Mutational analysis of a minibinder against methylated-DNA--protein-cysteine methyltransferase

The target is methylated-DNA--protein-cysteine methyltransferase.

Target sequence: MMHPTIYWTEMSSPIGPLVLMATDSGLCKIEFGGFAQREDKLRNWINSWFPKGTGIAQDQPAEHVILKEAEAQLKRYFAGELQIFTVKLDMRGTPFQTRVWQALLEVPYGESRSYKHIAGAIEQPKAVRAVGGANNRNPVPLIVPCHRIIGAGGAMVGYGGGLDIKTSLLELERQ

Starting binder sequence: SIKEAMSEIGDRMISVVNELDDEELEEEVFKLYDKFVDLVGEKGDDDPELDKLYDEMEKLMDKVEKWKEQQ

Co-folded model of the target and the binder:
């Protein structure tokens, strides 16, 4: 069986550098930070979630269609000019994580939901803590909007990229 | 693969929590599920820690099934 090849690019953003990773099937990872600083973490993530032998392509194409599209959409998002992402996704995770991330995709731009709401939406109402864990392990933040999930009473709790980034994204999406 | 088998058990663990009426057992399930998620995201298929955790997950699910039989 052939295993996927992973391509990457780095882009600047108002919240710092971002690494974008894609397979031929879709965008599979957004990492906060630069590739040089995150490379070991990213390679470990690939080893954990992809078939043995999967690796980063030795020859990166000058223009990867999915990465170019994701970069363009993210630039417009940060400029306040895009509210809905359409880039294809190739998310890897457990079945539970995938259900959570799919429910996150239903949270509209500029809106917020509680972790309890998400737990109810996936018909796992006792799993609020596990929903939080899945939210923090979202492989494609920004596009899968884990920043739109907040604690009870509007409390800012847990975010894989840090609370400063979460606050900035929520402020961007206001109005 | 072992990660596929663990993911099936992990999904069952999360699903069964809705049926439990025992806070200690619920916490035990969530604690082991958190460990599973961390380990599967950090280790390759050949790591013996996965085998050990898989055994722990199966034992916990056996404990849950016995609890259900006593209800």
């Amino acid at each position: 069986m052939m295993h996927p090849t992973i391509y990457w690019t780095e882009m600047s953003s108002p919240i710092g550098p971002l690494v974008l990773m894609a397979t031929d099937s879709g965008l599979c990872k957004i990492e906060f930070g630069g590739f040089a600083q995150r490379e070991d973490k990213l390679r470990n993530w690939i080893n954990s979630w992809f078939p043995k032998g999967t690796g980063i392509a030795q020859d990166q194409p000058a223009e990867h269609v999915i990465l170019k599209e994701a970069e363009a959409q993210l630039k417009r998002y940060f400029a306040g000019e895009l509210q809905i992402f359409t880039v294809k996704l190739d998310m890897r995770g457990t079945p539970f994580q995938t259900r959570v991330w799919q429910a996150l995709l239903e949270v509209p731009y500029g809106e917020s939901r509680s972790y309890k709401h998400i737990a109810g939406a996936i018909e796992q109402p006792k799993a609020v803590r596990a929903v939080g864990g899945a939210n923090n392990r979202n492989p494609v933040p920004l596009i899968v909007p884990c920043h739109r999930i907040i604690g009870a009473g509007g409390a800012m709790v847990g975010y894989g990229g840090g609370l400063d980034i979460k606050t900035s994204l929520l402020e961007l999406e206001r109005q | 693969s072992i990660k596929e088998a663990m993911s099936e058990i992990g999904d069952r663990m999360i699903s069964v929590v809705n049926e439990l009426d025992d806070e200690e057992l619920e916490e035990e399930v969530f604690k082991l599920y958190d460990k599973f998620v961390d380990l599967v995201g950090e280790k390759g298929d050949d790591d013996p820690e996965l085998d050990k955790l898989y055994d722990e997950m199966e034992k916990l699910m056996d404990k849950v099934e016995k609890w259900k039989e006593q209800q």

All structures and effects described here are predictions from a model, and none has been measured in the laboratory.

The starting design is the parent for D11N/V37I. Binder Asp11, on helix 1, forms a salt bridge with target Arg99, and binder Val37, on helix 2, rests against target Arg137. The mutant scores below the parent and is set aside. Its position on the target is uncertain. Asparagine lacks the charge that pairs with Arg99, a plausible cost, although the bulkier isoleucine could also contribute.

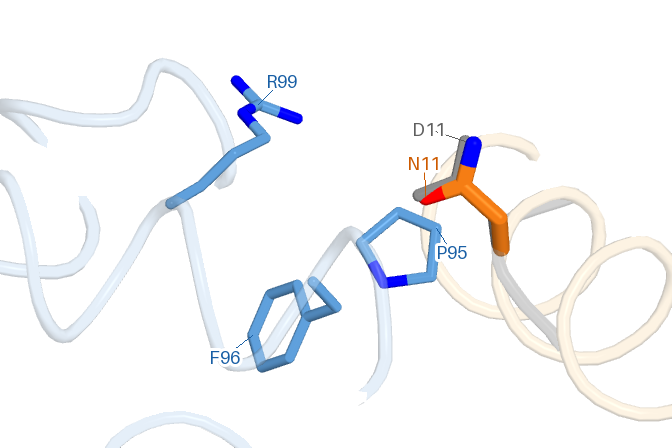
D11N is shown with target Pro95, Phe96 and Arg99, with the old side chain in gray, the new one in orange and target residues in blue. These views use one predicted model apiece and draw its polar contacts as dashes; the description keeps to bonds found in a majority of the models.

D34A/V40R alters helix 2, where Asp34 pairs with target Arg129 and Val40 lies against target Trp49. This mutant is predicted to bind much more weakly and is not kept. No reliable placement emerges. Both mutations make the binder more positive, which probably suits this arginine-rich surface poorly, but their effects cannot be separated.

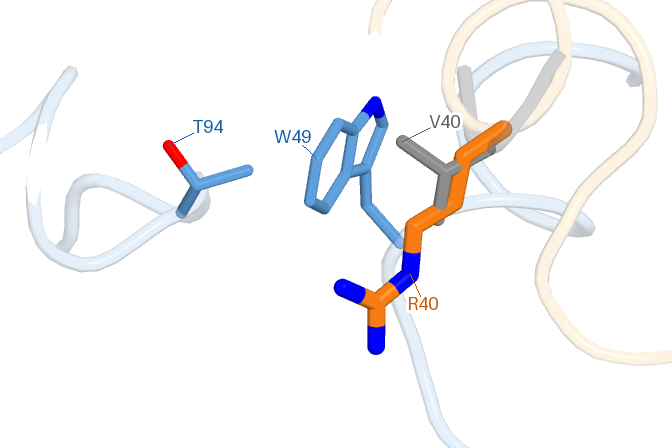
V40R is laid onto the parent's pose beside target Trp49 and Thr94.

The single mutation V37D replaces the binder valine that touches target Arg137. It comes out far ahead in the prediction and becomes the parent. Asp37 still lies against Arg137 but also forms a salt bridge with it and a hydrogen bond to target Gln97. A short acidic side chain evidently suits these polar neighbors, with which valine could make neither bond. The gain appears to outweigh the contacts lost by binder Asn18, Phe30 and Tyr33, with target Glu123, Ala127 and Phe96 respectively.

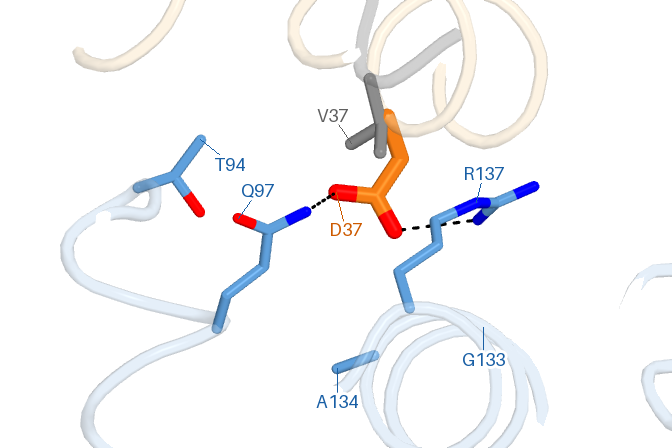
V37D is shown with target Thr94, Gln97, Gly133, Ala134 and Arg137.

E27Y/V40T changes two helix 2 residues: Glu27, which forms a salt bridge with target Arg129, and Val40, which contacts target Trp49 and Thr94. The mutant scores far below the parent and is dropped. The model cannot settle on a bound arrangement. Tyrosine gives up a charge pair and threonine puts a hydroxyl into a largely nonpolar contact, so either could be responsible.

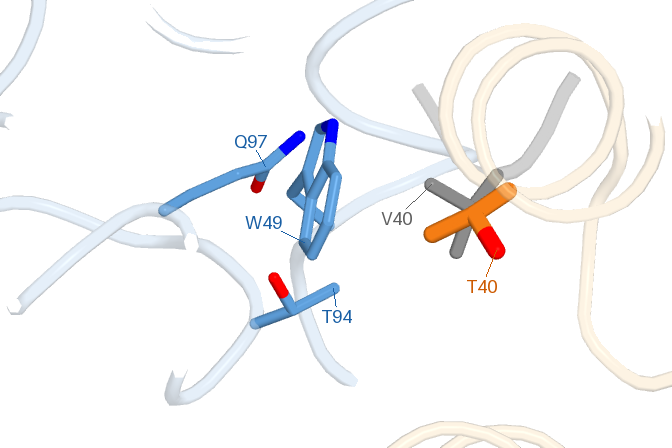
V40T is shown with target Trp49, Thr94 and Gln97.

In N18E/G44P, the replaced helix 1 asparagine hydrogen-bonds to target Gln124 and touches Lys126, while the loop glycine only grazes target Asn47 and Ser48. The mutant is predicted to bind more tightly, and both mutations are carried forward. Glu18 lies along target Gln124, Pro125 and Lys126 and hydrogen-bonds to the Lys126 backbone, whereas Pro44 stays peripheral. Binder Ser7, Ser15 and Glu26 gain contacts, and Phe30 loses its contact with target Arg129. The longer glutamate may fit this target loop better, though proline could also help by stiffening the binder's own loop.

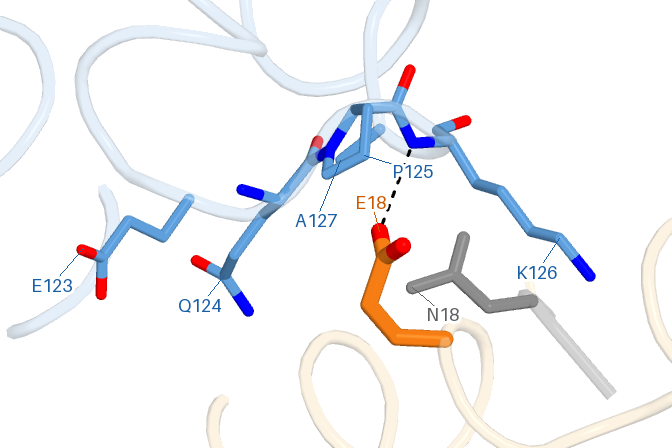
N18E is shown with target Glu123, Gln124, Pro125, Lys126 and Ala127.

E27D/Y33D shortens the binder glutamate paired with target Arg129 and replaces the helix 2 tyrosine that sits against target Ala130. It comes out far behind in the prediction, leaving the parent in place. Its contacts cannot be assigned reliably. Asp27 may fall short of the arginine, and Asp33 would put a charge where an aromatic ring covers a nonpolar patch.

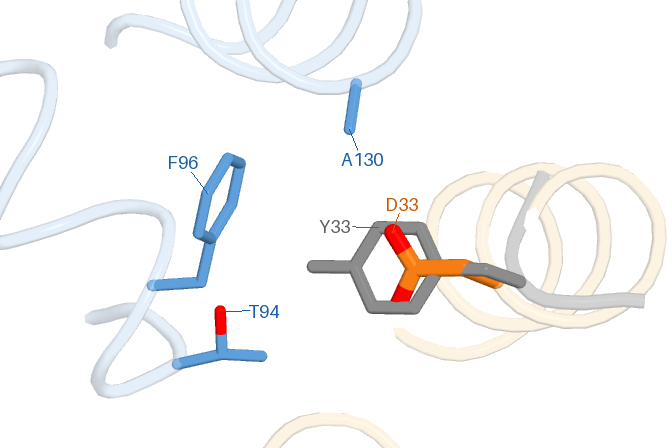
Y33D is laid onto the parent's pose near target Thr94, Phe96 and Ala130.

I14V/E42Y affects Ile14 on helix 1, which leans on target Phe96, and Glu42 at the end of helix 2, which only brushes target Ser48. The mutant is predicted to bind more weakly and is not retained. Val14 still touches Phe96, and the backbones of binder Val14, Tyr42 and Asp37 gain hydrogen bonds to target Gln124, Ser48 and Arg137, respectively. These contacts do not explain the decline, though valine may fill the space beside Phe96 less completely.

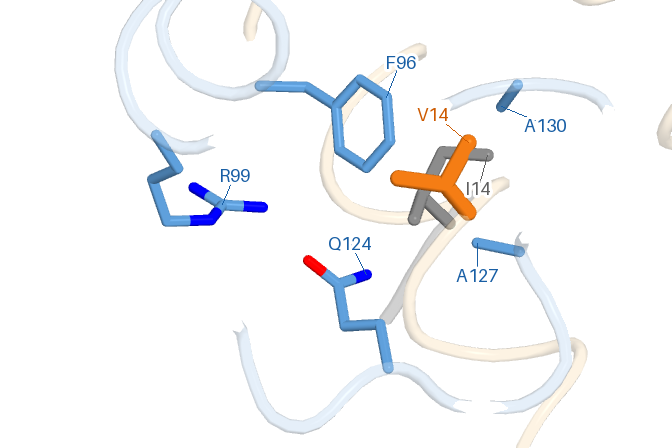
I14V is shown with target Phe96, Arg99, Gln124, Ala127 and Ala130.

S7Y/E42K enlarges Ser7, a helix 1 residue touching target Thr94, and reverses the charge of binder Glu42 near target Ser48. Predicted binding is much weaker, and the parent stands. The complex has no well-defined geometry. Tyrosine may be too large for the space near Thr94, or the added positive charge may be unfavorable against this basic site.

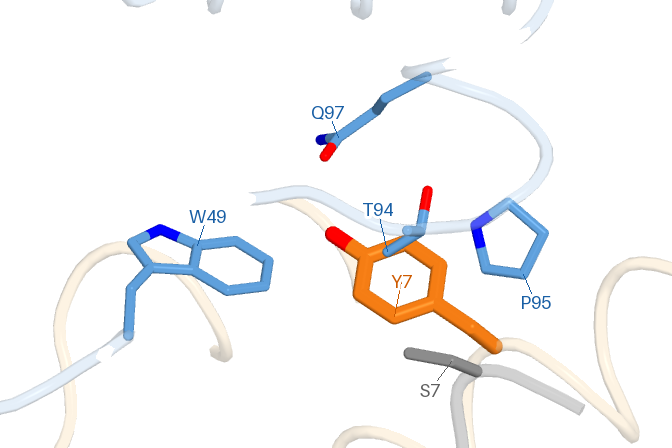
S7Y is laid onto the parent's pose with target Trp49, Thr94, Pro95 and Gln97.

E26F/D46N removes the acids from Glu26 on helix 2 and Asp46 in the following loop, which form salt bridges with target Lys126 and Lys52, respectively. The mutant scores below the parent and is discarded. Phe26 only skims target Arg129, and Asn46 finds no lasting partner. Elsewhere, binder Phe30, Asp34 and Glu42 gain contacts while Ser7, Ser15 and Glu18 lose some. The gains along helix 2 apparently fail to offset the missing charge pairs and the losses on helix 1.

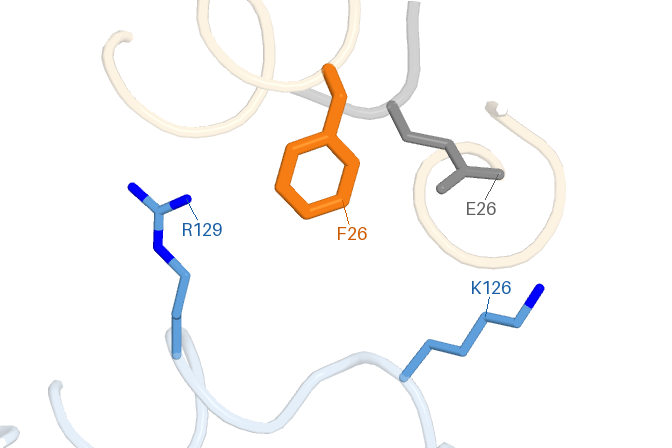
E26F is shown with target Lys126 and Arg129.

I14V/E18Q trims the binder isoleucine beside target Phe96 and neutralizes the glutamate lying along target Gln124, Pro125 and Lys126. The pair comes out behind in the prediction and is not adopted. Val14 keeps its contact with Phe96, and Gln18 keeps the hydrogen bond to the Lys126 backbone but no longer touches Pro125. Both mutants containing I14V fall behind, which suggests a preference for isoleucine, although that mutation is never made alone and the lost charge near Lys126 may also matter.

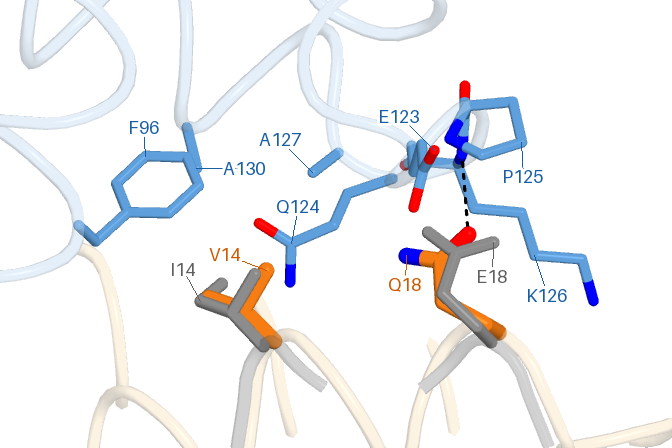
E18Q and I14V are shown with target Phe96, Glu123, Gln124, Pro125, Lys126, Ala127 and Ala130.

F30N puts a small polar residue in place of the helix 2 phenylalanine, which in this parent contacts target Lys126 and Ala127. The mutant scores about level with the parent, so Phe30 stays. Asn30 rests against target Arg129, and binder Ile14 picks up target Ala127 and Ala130, while binder Ser7, Asp11 and Ser15 lose contacts, including the salt bridge to target Arg99. The ring seems dispensable here, perhaps because the interface can shift to compensate.

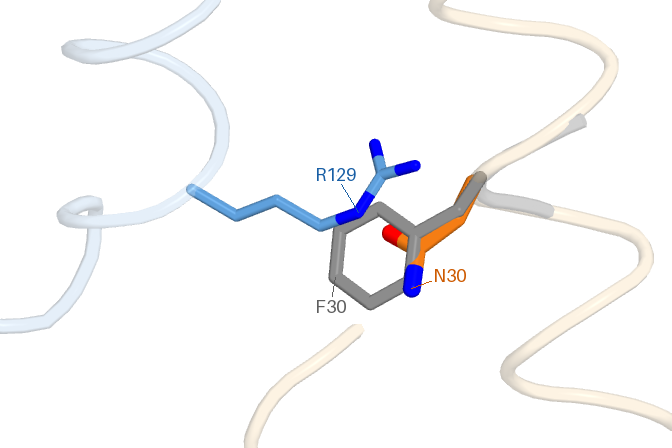
F30N is shown beside target Arg129, with the parent laid onto the mutant's pose.

V17L/E42T changes Val17 on helix 1, which touches target Lys126, together with binder Glu42, in marginal contact with target Ser48. This mutant scores above the parent and replaces it. The backbones of Leu17 and Thr42 hydrogen-bond to Lys126 and Ser48, respectively. Binder Phe30 now lies against target Arg129 and Ala130, and binder Asp34 pairs with target Arg137, while Ser7, Ser15 and Glu26 give up contacts. Since the mutated residues bond through their backbones, the benefit may come from a reseating of the binder, and neither mutation can be credited alone.

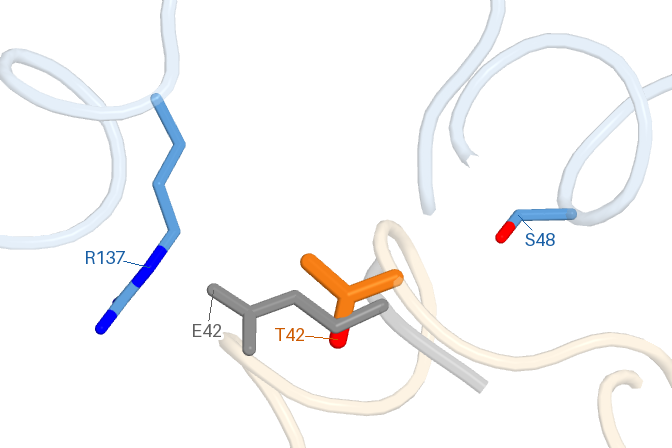
E42T is shown with target Ser48 and Arg137.

F30E/Y33R introduces charges at two aromatic positions on helix 2, where Phe30 covers target Arg129 and Ala130 and Tyr33 also meets Ala130. The mutant is predicted to bind much more weakly and is rejected. It cannot be placed on the target with confidence. Given the earlier tolerance of Asn30, losing that ring is a less likely cause than losing Tyr33 or bringing charged groups against the alanine.

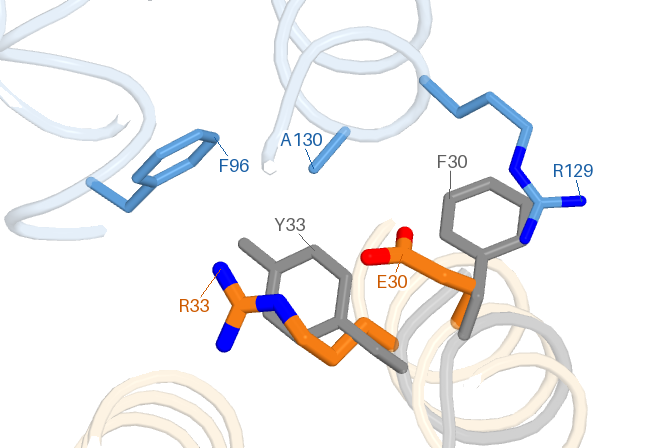
F30E and Y33R are laid onto the parent's pose with target Phe96, Arg129 and Ala130.

D37M/D38T replaces adjacent acids on helix 2. Asp37 bonds to target Gln97 and Arg137, whereas Asp38 now makes only glancing contact with Arg137. In the prediction the mutant falls far behind the parent, which is retained. No dependable complex is obtained. Methionine cannot reproduce the polar bonds of Asp37, an explanation consistent with the large gain from V37D, though D38T may add to the loss.

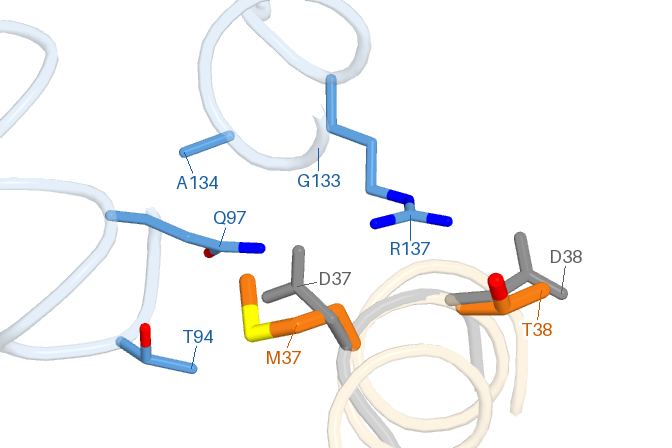
D37M and D38T are laid onto the parent's pose with target Thr94, Gln97, Gly133, Ala134 and Arg137.

Y33L exchanges the binder tyrosine on target Ala130 for an aliphatic residue. The mutant scores far below the parent, and the tyrosine is kept. Leu33 makes no persistent contact with the target, and binder Phe30 also loses Ala130. Hydrophobicity alone thus appears insufficient at position 33, where the longer, flat side chain probably both reaches the target and helps position Phe30. This reading also fits the mutants carrying aspartate or arginine there.

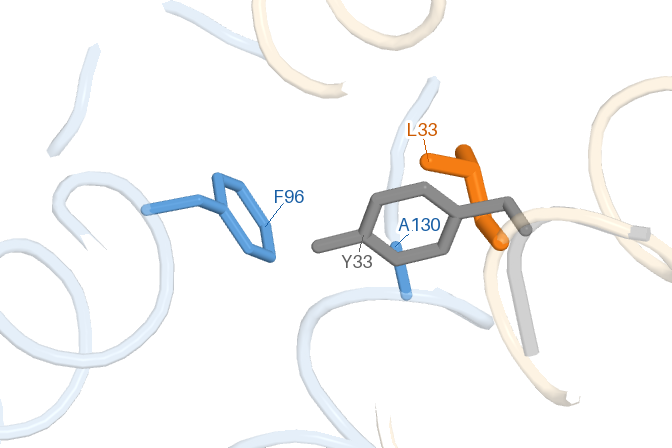
Y33L is shown with target Phe96 and Ala130.

S7D/D11E alters helix 1, where Ser7 now sits at the fringe of target Thr94 and Pro95 and Asp11 pairs with target Arg99. Tighter binding is predicted, and both mutations are kept. Asp7 and Glu11 each contact Pro95, and Glu11 retains the salt bridge while adding a hydrogen bond to the backbone of target Phe96. Binder Tyr33 also regains contact with Phe96. The extra methylene of glutamate plausibly lets it reach both backbone and arginine, although Asp7 may share the credit.

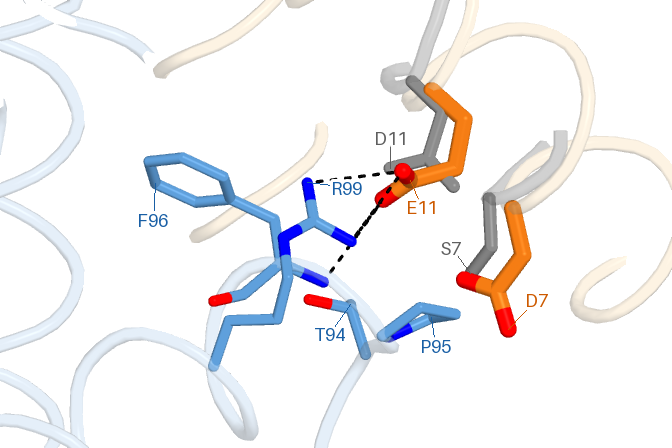
D11E and S7D are shown with target Thr94, Pro95, Phe96 and Arg99.

This mutant is the best design overall. It carries S7D/D11E/V17L/N18E/V37D/E42T/G44P and is predicted to bind much more tightly than the starting design.

Final binder sequence: SIKEAMDEIGERMISVLEELDDEELEEEVFKLYDKFDDLVGTKPDDDPELDKLYDEMEKLMDKVEKWKEQQ

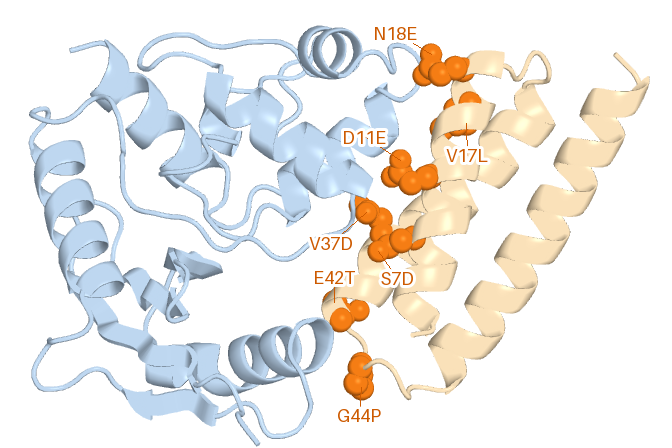
The whole final complex is shown with the target in pale blue, the binder in pale orange and side chains that differ from the start as orange spheres.

The predictions favor a binder that surrounds a small nonpolar contact with acids matched to the target's basic residues. The clearest preferences, each supported by a single mutation, are aspartate at binder position 37, facing target Gln97 and Arg137, and tyrosine at 33, over target Phe96 and Ala130. Paired mutations suggest glutamate at 11 for target Arg99 and the Phe96 backbone, at 18 for the target loop from Gln124 to Lys126, and at 27 for target Arg129. They also support binder Asp7 beside target Pro95, Asp34 near Arg137, and the nonpolar Ile14 and Val40 against Phe96 and Trp49. The end of helix 2 holds target Ser48 through backbone hydrogen bonds, and position 30 tolerates asparagine as well as phenylalanine. The predictions argue against replacing Tyr33 with an aliphatic or charged residue and, less directly, against removing interface acids, adding positive charge, placing a bulky residue at 7 or making position 40 polar.